# Side-chain recognition between a minibinder and a CBS domain protein

The target is a CBS domain protein from Actinomycetes, possibly one domain of a longer chain. Its site combines a proline-rich stretch near the N-terminus, several basic loops and an arginine-rich helix. All structures and binding effects described here come from computation rather than experiment.

Target sequence: MTEQPATLLPPDPAVVGRTLAGRTVADAMLHHPKVHDHTVSVAELQDLFLNVHVHAALIVDPARRLLTIVERADLTSAAPSPAHALGRLDGRTTHPTADLVEVWGLMVDQGRRRLAVVDDSGTLLGLLALKRSRLGFCSDAGVLARRRERRGEQPSA

Starting binder, 84 residues: NSKEKEEEFKKKVKKILKKAKFNSEDYDKRMDEVLKLVIEYAKESESEFYKKLYKIYLILDNYDDEEDGISPEEKTEKILEVLK

Predicted complex (target, then binder):
């Protein structure tokens, strides 16, 4: 099977907008982001954030309700405290039914590349991940394909 | 001329990546600089060089936030490998 290059670089933002039109955040979110349970330590998060690719740590309770989102800047002190007491939800979440084009524009304007997707009950449903180019969102299929390729796993597994 | 453009691109990218500090916000800035160059050179590139630019574009847009993603060092190495 021969792969056809269908996209000019850069993709036209108007074309990107048309592909996002009529969709919700739920349609574009990653469904299985890494989460941390409420017992995660500050030291564990400090080690996690040594990798500059890590944007945020999502901390949930046993019912998968999002307790907080910790970003690198929230780790300003070595003071001992439970990690779930750090961070904040405000400005770091979105709703699964939100209009995708609208949220896309807000993320670009605010310089924000990650938003946790939370329903009215506070349950974590996913992670909306804006690409570096800002011309679309990272998808479950893309993540899974790269994971299999990197690890040598069979796609049917 | 296409080969001259590709060599020009390689030199600029290597200069940017030589400056990168893998454990700081500076790394994101350097990756954004490489992305700008990819977009600039894609406008006038021939089929083979364009394929390299497209590969680098995809590397720059990958989701690497989690333990199964590539490190900043690996991402830099992959970009340079495309240019060999």
């Amino acid at each position: 099977m021969t792969e056809q290059p269908a996209t000019l670089l850069p993709p036209d933002p108007a074309v990107v907008g048309r592909t996002l039109a009529g969709r919700t955040v739920a349609d574009a979110m990653l469904h299985h982001p890494k989460v941390h349970d409420h017992t995660v330590s500050v030291a564990e998060l400090q080690d996690l954030f040594l990798n500059v690719h890590v944007h945020a740590a999502l901390i949930v309770d046993p019912a998968r309700r999002l307790l907080t989102i910790v970003e690198r800047a929230d780790l300003t002190s070595a003071a001992p405290s439970p990690a779930h007491a750090l961070g904040r939800l405000d400005g770091r979440t979105t709703h699964p039914t939100a209009d995708l084009v609208e949220v896309w524009g807000l993320m670009v304007d605010q310089g924000r590349r990650r938003l946790a997707v939370v329903d009215d009950s506070g349950t974590l449903l996913g992670l909306l991940a804006l690409k570096r180019s800002r011309l679309g969102f990272c998808s479950d299929a893309g993540v899974l394909a790269r994971r299999r390729e990197r690890r040598g796993e069979q796609p049917s597994a | 001329n296409s080969k001259e453009k590709e060599e020009e691109f390689k030199k600029k990218v290597k200069k940017i990546l030589k400056k990168a500090k893998f454990n700081s916000e500076d790394y994101d800035k350097r990756m954004d600089e490489v992305l700008k160059l990819v977009i600039e050179y894609a406008k006038e590139s021939e089929s083979e060089f364009y394929k390299k630019l497209y590969k680098i574009y995809l590397i720059l847009d990958n989701y690497d936030d989690e333990e199964d993603g590539i490190s900043p060092e690996e991402k830099t190495e992959k970009i340079l490998e495309v240019l060999k």

Initially, the binder's second and third helices meet target residues Leu9 to Pro11 and Lys131 to Ser133. The acidic loop that follows reaches target Lys34, His53, Arg114 and Arg147. Each round mutates the incumbent, the best design so far, and is compared with it. Mutated residues always belong to the binder, and their contact partners to the target.

Round 1. In I39V/S45A, the original Ile39 on the second helix rests against target Pro10, while loop residue Ser45 has no lasting partner. The pair is computed to be favorable and gives the new incumbent. Val39 still meets Pro10, and Ala45 stays uninvolved. A smaller branched side chain seems sufficient beside the proline ring, but the contacts do not explain the gain.

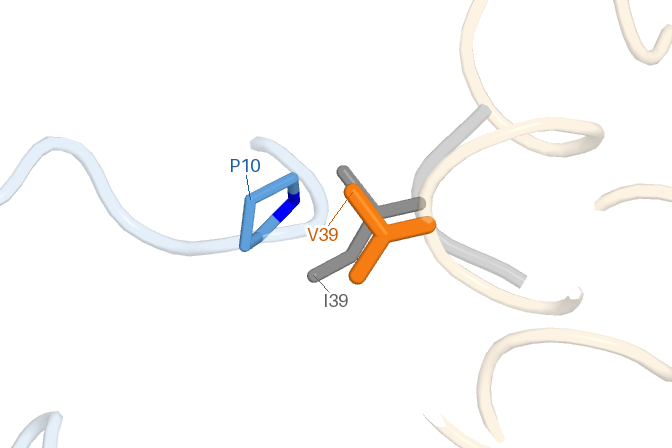
I39V beside target Pro10, with the old side chain gray, the new one orange and target residues blue. Throughout, dashed lines are the polar contacts of just the one model drawn; the text counts only contacts that most of the models share.

Round 2. Y57H/E66D replaces third-helix Tyr57, which covers target Leu9, Pro10 and Pro11 and hydrogen-bonds to Ser133, and loop Glu66, which meets Pro33, Lys34 and Arg147. Predicted binding is essentially unchanged, so the incumbent stays. His57 touches Leu8 and Ser133, Asp66 keeps the Arg147 salt bridge, and packing around target Leu9 is lost. Retaining a ring and a negative charge may be what makes the pair tolerable.

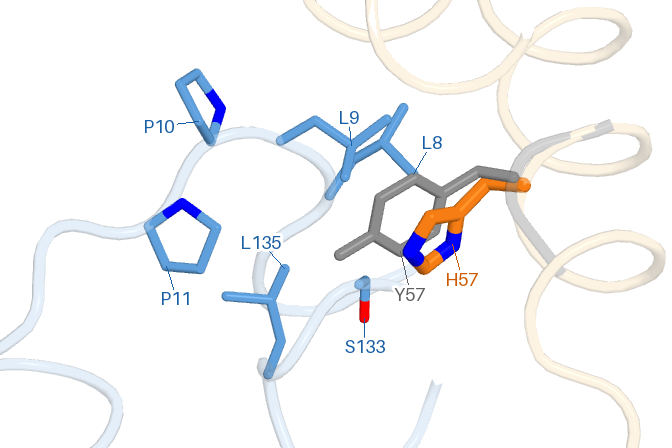
Y57H with target Leu8 to Pro11, Ser133 and Leu135.

Round 3. K55V/E67Q/D68E alters third-helix Lys55, which has no stable partner, and loop acids Glu67 and Asp68, paired with target Lys34 and Arg147 respectively. The variant is a poorer predicted binder. Gln67 meets Pro33 and the Lys34 backbone, Glu68 lies against Val143, and Val55 remains unengaged. The loss of both salt bridges is a plausible cause.

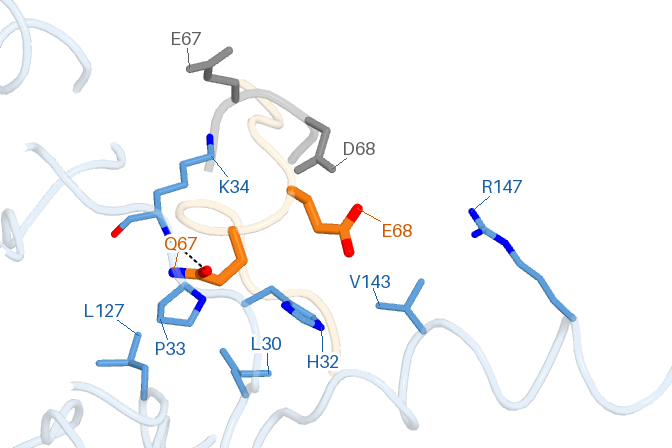
D68E and E67Q near target Pro33, Lys34, Val143 and Arg147.

Round 4. N62Y/E66W puts aromatics in the loop, where Asn62 leans on target Arg146 and Glu66 bridges Lys34 and Arg147. This is computed to be unfavorable. The binder shifts, with Tyr62 still at Arg146 and Trp66 against Leu30 and Cys138. The new hydrophobic contact apparently fails to repay a lost salt bridge and binder Tyr57's separation from the target prolines.

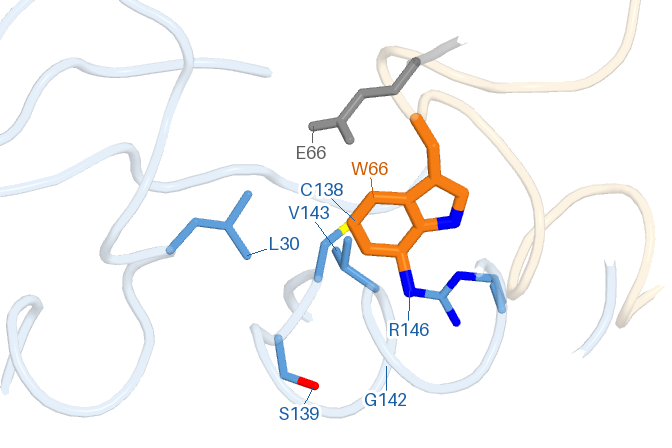
E66W near target Leu30 and Cys138, with the old binder superimposed on the new pose.

Round 5. M31K/E66P exchanges second-helix Met31, which lies against target Arg132, and Glu66, the partner of Lys34 and Arg147. A much poorer predicted binder results. No reliable binding arrangement emerges. Lysine would bring like charge toward Arg132, and proline would remove an acid and constrain the loop, so either could be responsible.

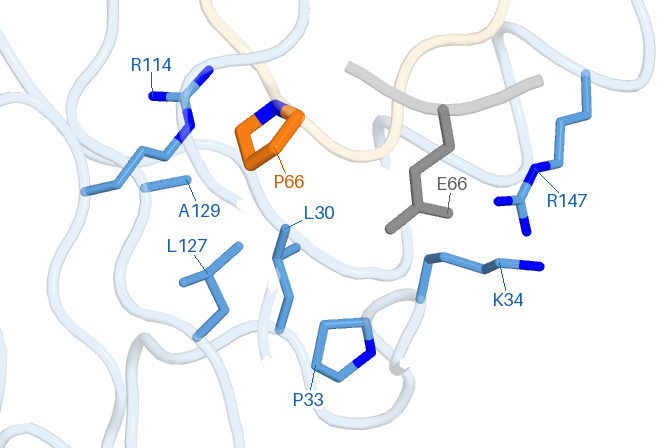
E66P near target Pro33, Lys34 and Arg147, with the variant superimposed on the earlier pose.

Round 6. V39A/D61V changes Val39, beside target Pro10, and third-helix Asp61, which touches Lys131 and hydrogen-bonds to the Arg132 and Ser133 backbone and to Ser133 itself. The combination is computed to be strongly unfavorable, and its placement is uncertain. Valine cannot accept the hydrogen bonds that a carboxylate can, which suggests a lost anchor, although Ala39 may also contribute.

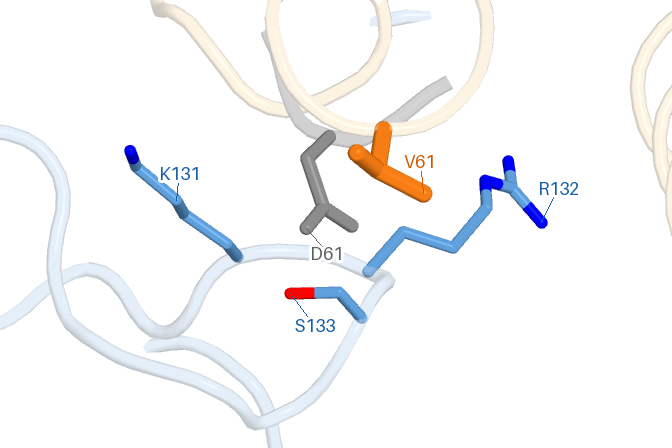
D61V beside target Lys131, Arg132 and Ser133.

Round 7. D64G/E66P/G69N remodels the loop, where Asp64 touches target His53, Glu66 engages Lys34 and Arg147, and Gly69 grazes Arg150. The design is a far poorer predicted binder. In a shifted pose, Gly64 bonds through its backbone to Arg114, Pro66 meets Leu30 and Ala129, and Asn69 hydrogen-bonds to Asn51. Binder Tyr63 leaves Leu30 and Arg114. Moving glycine and adding proline probably changes the loop's preferred shape.

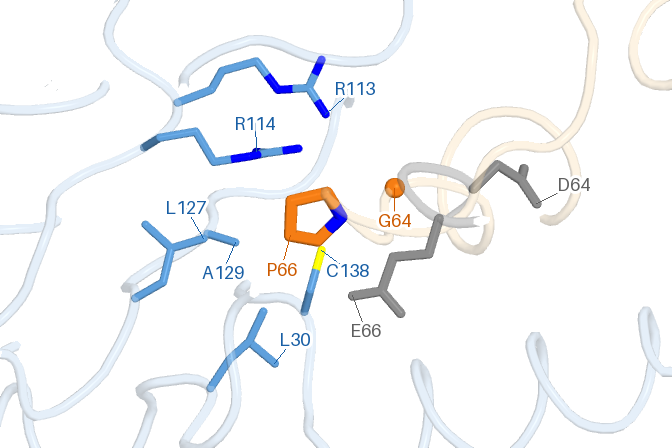
E66P and D64G near target Leu30, Arg114 and Ala129, with the old binder superimposed on the new pose.

Round 8. E25Q/Y63L concerns second-helix Glu25, against target Arg72, and loop Tyr63, nestled among Leu30, Arg114, Leu127, Ala129, Cys138 and Val143. The effect is computed to be very unfavorable. The binder moves, Gln25 disengages, and Leu63 retains only Cys138. Leucine likely cannot span this largely nonpolar patch, though the lost charge at position 25 may matter too.

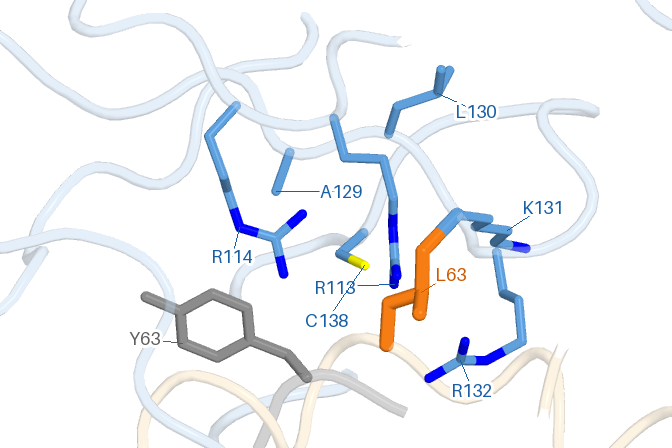
Y63L near target Arg114, Ala129 and Cys138.

Round 9. L35S/E67Y substitutes second-helix Leu35, which sits on target Arg132 and Ser133, and Glu67, salt-bridged to Lys34. This variant is a much poorer predicted binder. Ser35 loses contact, while Tyr67 settles on Leu30, Lys34 and Val143 in a shifted pose. Binder Tyr63 gives up Leu30, Arg114 and Leu127, so the rings may compete for one surface just as the helix loses support.

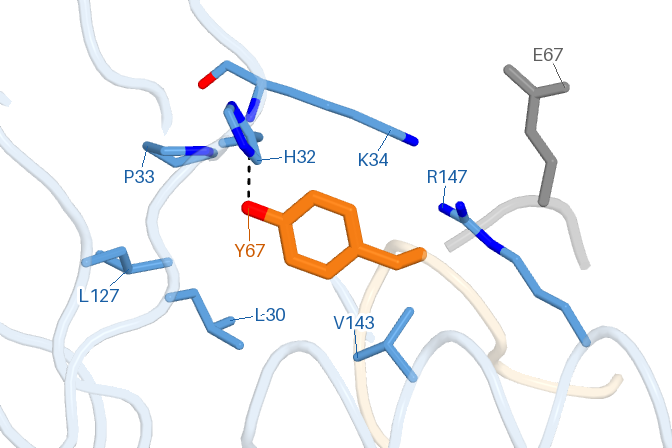
E67Y near target Leu30, Lys34 and Val143, with the old binder superimposed on the new pose.

Round 10. Y57M/D61W/D68F replaces Tyr57 at the target's proline-rich stretch, Asp61 at Lys131 to Ser133, and Asp68 at Arg147. Together they are computed to be highly unfavorable. The complex has no dependable geometry. Trading carboxylates for bulky rings presumably suits this basic surface badly, and position 61 again loses its hydrogen-bond acceptor.

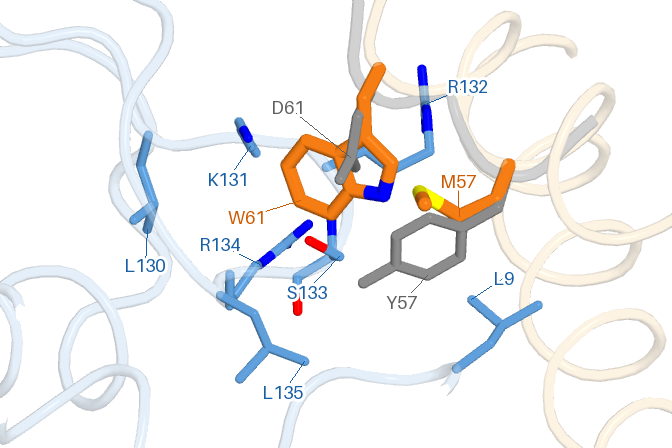
D61W and Y57M near target Leu9 and Lys131 to Ser133, with the variant superimposed on the earlier pose.

Round 11. S47P/Y50V/D65V changes third-helix residues Ser47, which has no regular partner, and Tyr50, which packs on target Leu9 and bonds to its backbone. It also changes loop Asp65, bonded to His55 and Arg114. The result is a better predicted binder and becomes the incumbent. Pro47 stays clear of the target, Val50 touches Thr7, and Val65 covers Leu30 and Cys138 as the pose shifts. Binder Tyr63 moves to Arg146 and hydrogen-bonds to Glu149, while binder Asp64 gains a salt bridge to Arg113. Valine may take over the nonpolar patch and free its neighbors for polar contacts, but no mutation is tested alone.

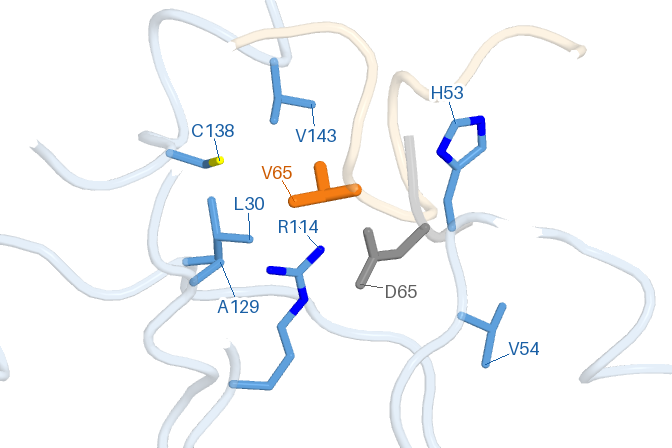
D65V among target Leu30, Arg114, Ala129 and Cys138.

Round 12. D64S/E66Q neutralizes Asp64, now salt-bridged to target Arg113 and Arg132, and Glu66, now against Lys34 and Val54. The change is computed to be strongly unfavorable. Ser64 only brushes His53 and Arg114, and Gln66 keeps Lys34. Salt bridges appear elsewhere, but they seemingly cannot replace an acid held between arginines.

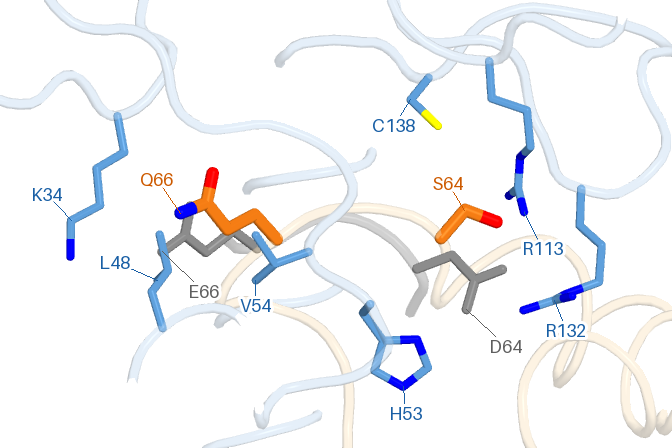
E66Q and D64S near target Lys34, His53, Arg113 and Arg132.

Round 13. Y57L/E67I/I70W alters Tyr57, on target Leu9, Pro11 and Ser133; Glu67, only loosely near Lys34 and its surroundings; and loop Ile70, on Arg150 and backbone-bonded to His53. A far poorer predicted binder follows. Leu57 loses Pro11 and the Ser133 hydrogen bond, Ile67 scarcely reaches Asn51, and Trp70 keeps His53 but not Arg150. The cost may be spread over several positions.

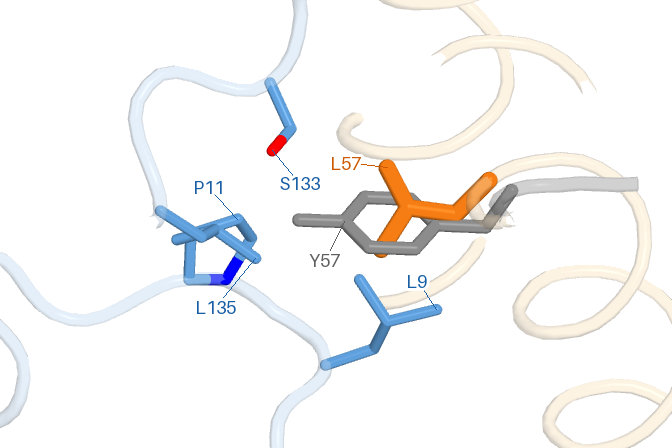
Y57L with target Leu9, Pro11, Ser133 and Leu135.

Round 14. S24A/D28W/Y57D changes second-helix Ser24, against target Val52 and Arg72, and Asp28, paired with Arg113 and Arg132, along with Tyr57 at Leu9, Pro11 and Ser133. The set is computed to be very unfavorable. The binder docks differently: Ala24 is unengaged, Trp28 meets His53, and Asp57 contacts Lys131, Ser133 and Leu135. Losing both the arginine pairing and the ring probably undermines the earlier arrangement.

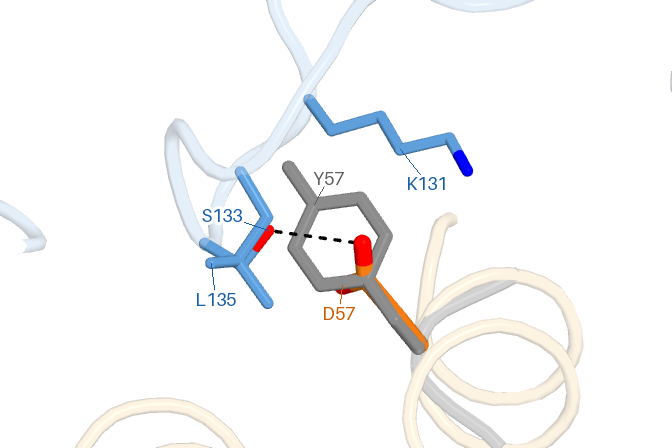
Y57D near target Lys131, Ser133 and Leu135, with the old binder superimposed on the new pose.

Round 15. V39I/V65D restores starting residues in place of Val39, on target Pro10, and Val65, on Leu30 and Cys138. The reversion is a poorer predicted binder. Ile39 keeps Pro10, and Asp65 returns to His55 and Arg114. The pose shifts, binder Tyr63 reoccupies its former patch, and binder Asp64 loses Arg113. Because Pro47 and Val50 remain, position 65 probably governs the loop arrangement, although Ile39 may share the penalty.

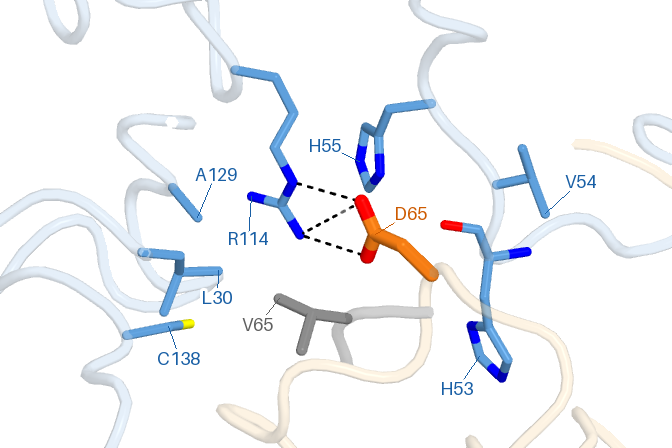
V65D near target Leu30, His55, Arg114 and Cys138.

Round 16. L35V/V39I/Y54F makes conservative changes to Leu35, on target Arg132 and Ser133, Val39, on Pro10, and third-helix Tyr54, on Leu9. They are computed to be strongly unfavorable. Val35 keeps its partners and Phe54 adds Leu8, but Ile39 leaves Pro10 and binder Tyr57 leaves Pro11. Helix packing may be finely shape-dependent, though these contacts hardly explain so large a loss.

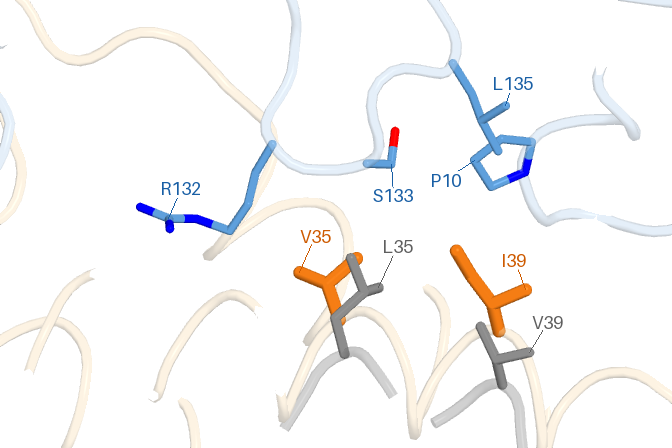
L35V and V39I near target Pro10, Arg132 and Ser133.

Round 17. Y57L/L60I/E66Q replaces Tyr57 at target Leu9, Pro11 and Ser133, third-helix Leu60, backbone-bonded to Arg132, and Glu66 at Lys34 and Val54. The variant is a much poorer predicted binder. Leu57 holds only Leu9, Ile60 packs on Arg132 without that bond, and Gln66 meets Pro33, Lys34 and Leu127. Binder Tyr63 loses Arg146 and Glu149, and binder Asp64 loses Arg113, suggesting that helix and loop are both disturbed.

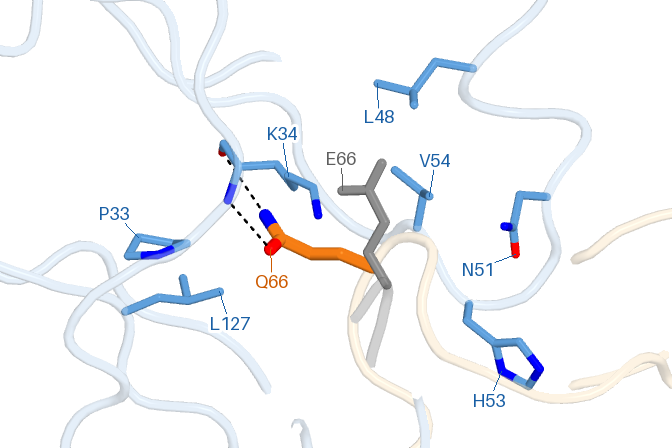
E66Q near target Pro33, Lys34, Val54 and Leu127.

Round 18. Y54Q/E66A removes the ring of Tyr54, against target Leu9, and the acid of Glu66, against Lys34 and Val54. This is computed to be unfavorable. Gln54 makes only glancing contact with Leu9, and Ala66 retains just Val54. Reduced coverage at both sites is the likely reason.

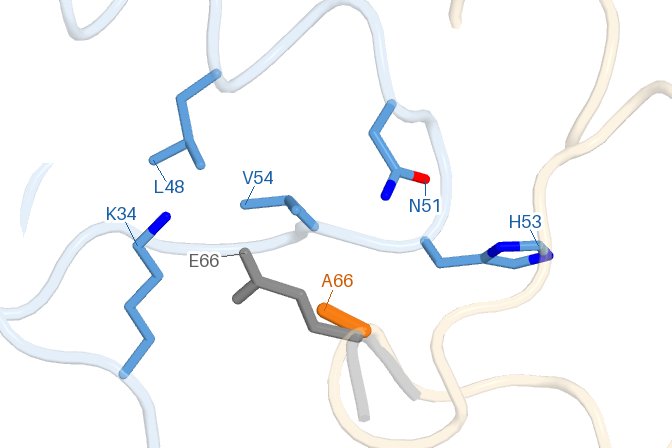
E66A near target Lys34 and Val54.

The best design is the round 11 incumbent, carrying I39V/S45A/S47P/Y50V/D65V. It is a better predicted binder than the start, and its interface is modelled with confidence.

Final sequence: NSKEKEEEFKKKVKKILKKAKFNSEDYDKRMDEVLKLVVEYAKEAEPEFVKKLYKIYLILDNYDVEEDGISPEEKTEKILEVLK

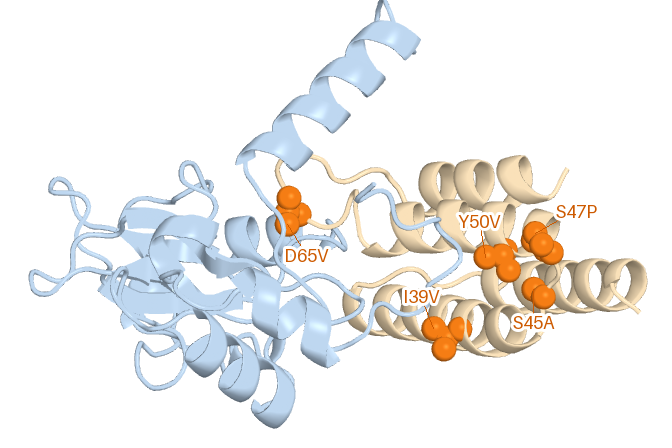
The final complex, with the target pale blue, the binder pale orange and side chains that differ from the start as orange spheres.

The predictions favor a binder that brings acids to the target's basic loops, although every inference rests on mutations made in combination. Binder Asp28, Asp32 and Asp64 surround target Arg132, with Asp28 and Asp64 also reaching Arg113. Binder Asp61 accepts hydrogen bonds from the Arg132–Ser133 backbone, and Asp68 and Glu74 pair with target Arg146 and Arg150.

Nonpolar surfaces call for fitted side chains: leucine at binder position 35, valine at 39 beside target Pro10, and valine at 65 over target Leu30 and Cys138. Rings are favored at binder positions 54 and 57, along the proline-rich stretch, and tyrosine at 63. Position 66 fares best as an acid, with aspartate tolerated alongside His57 in the earlier pose. The predictions argue against hydrophobic replacements for Asp61, neutralizing Asp64, proline at 66, smaller residues at 35 and extra aromatics in the acidic loop.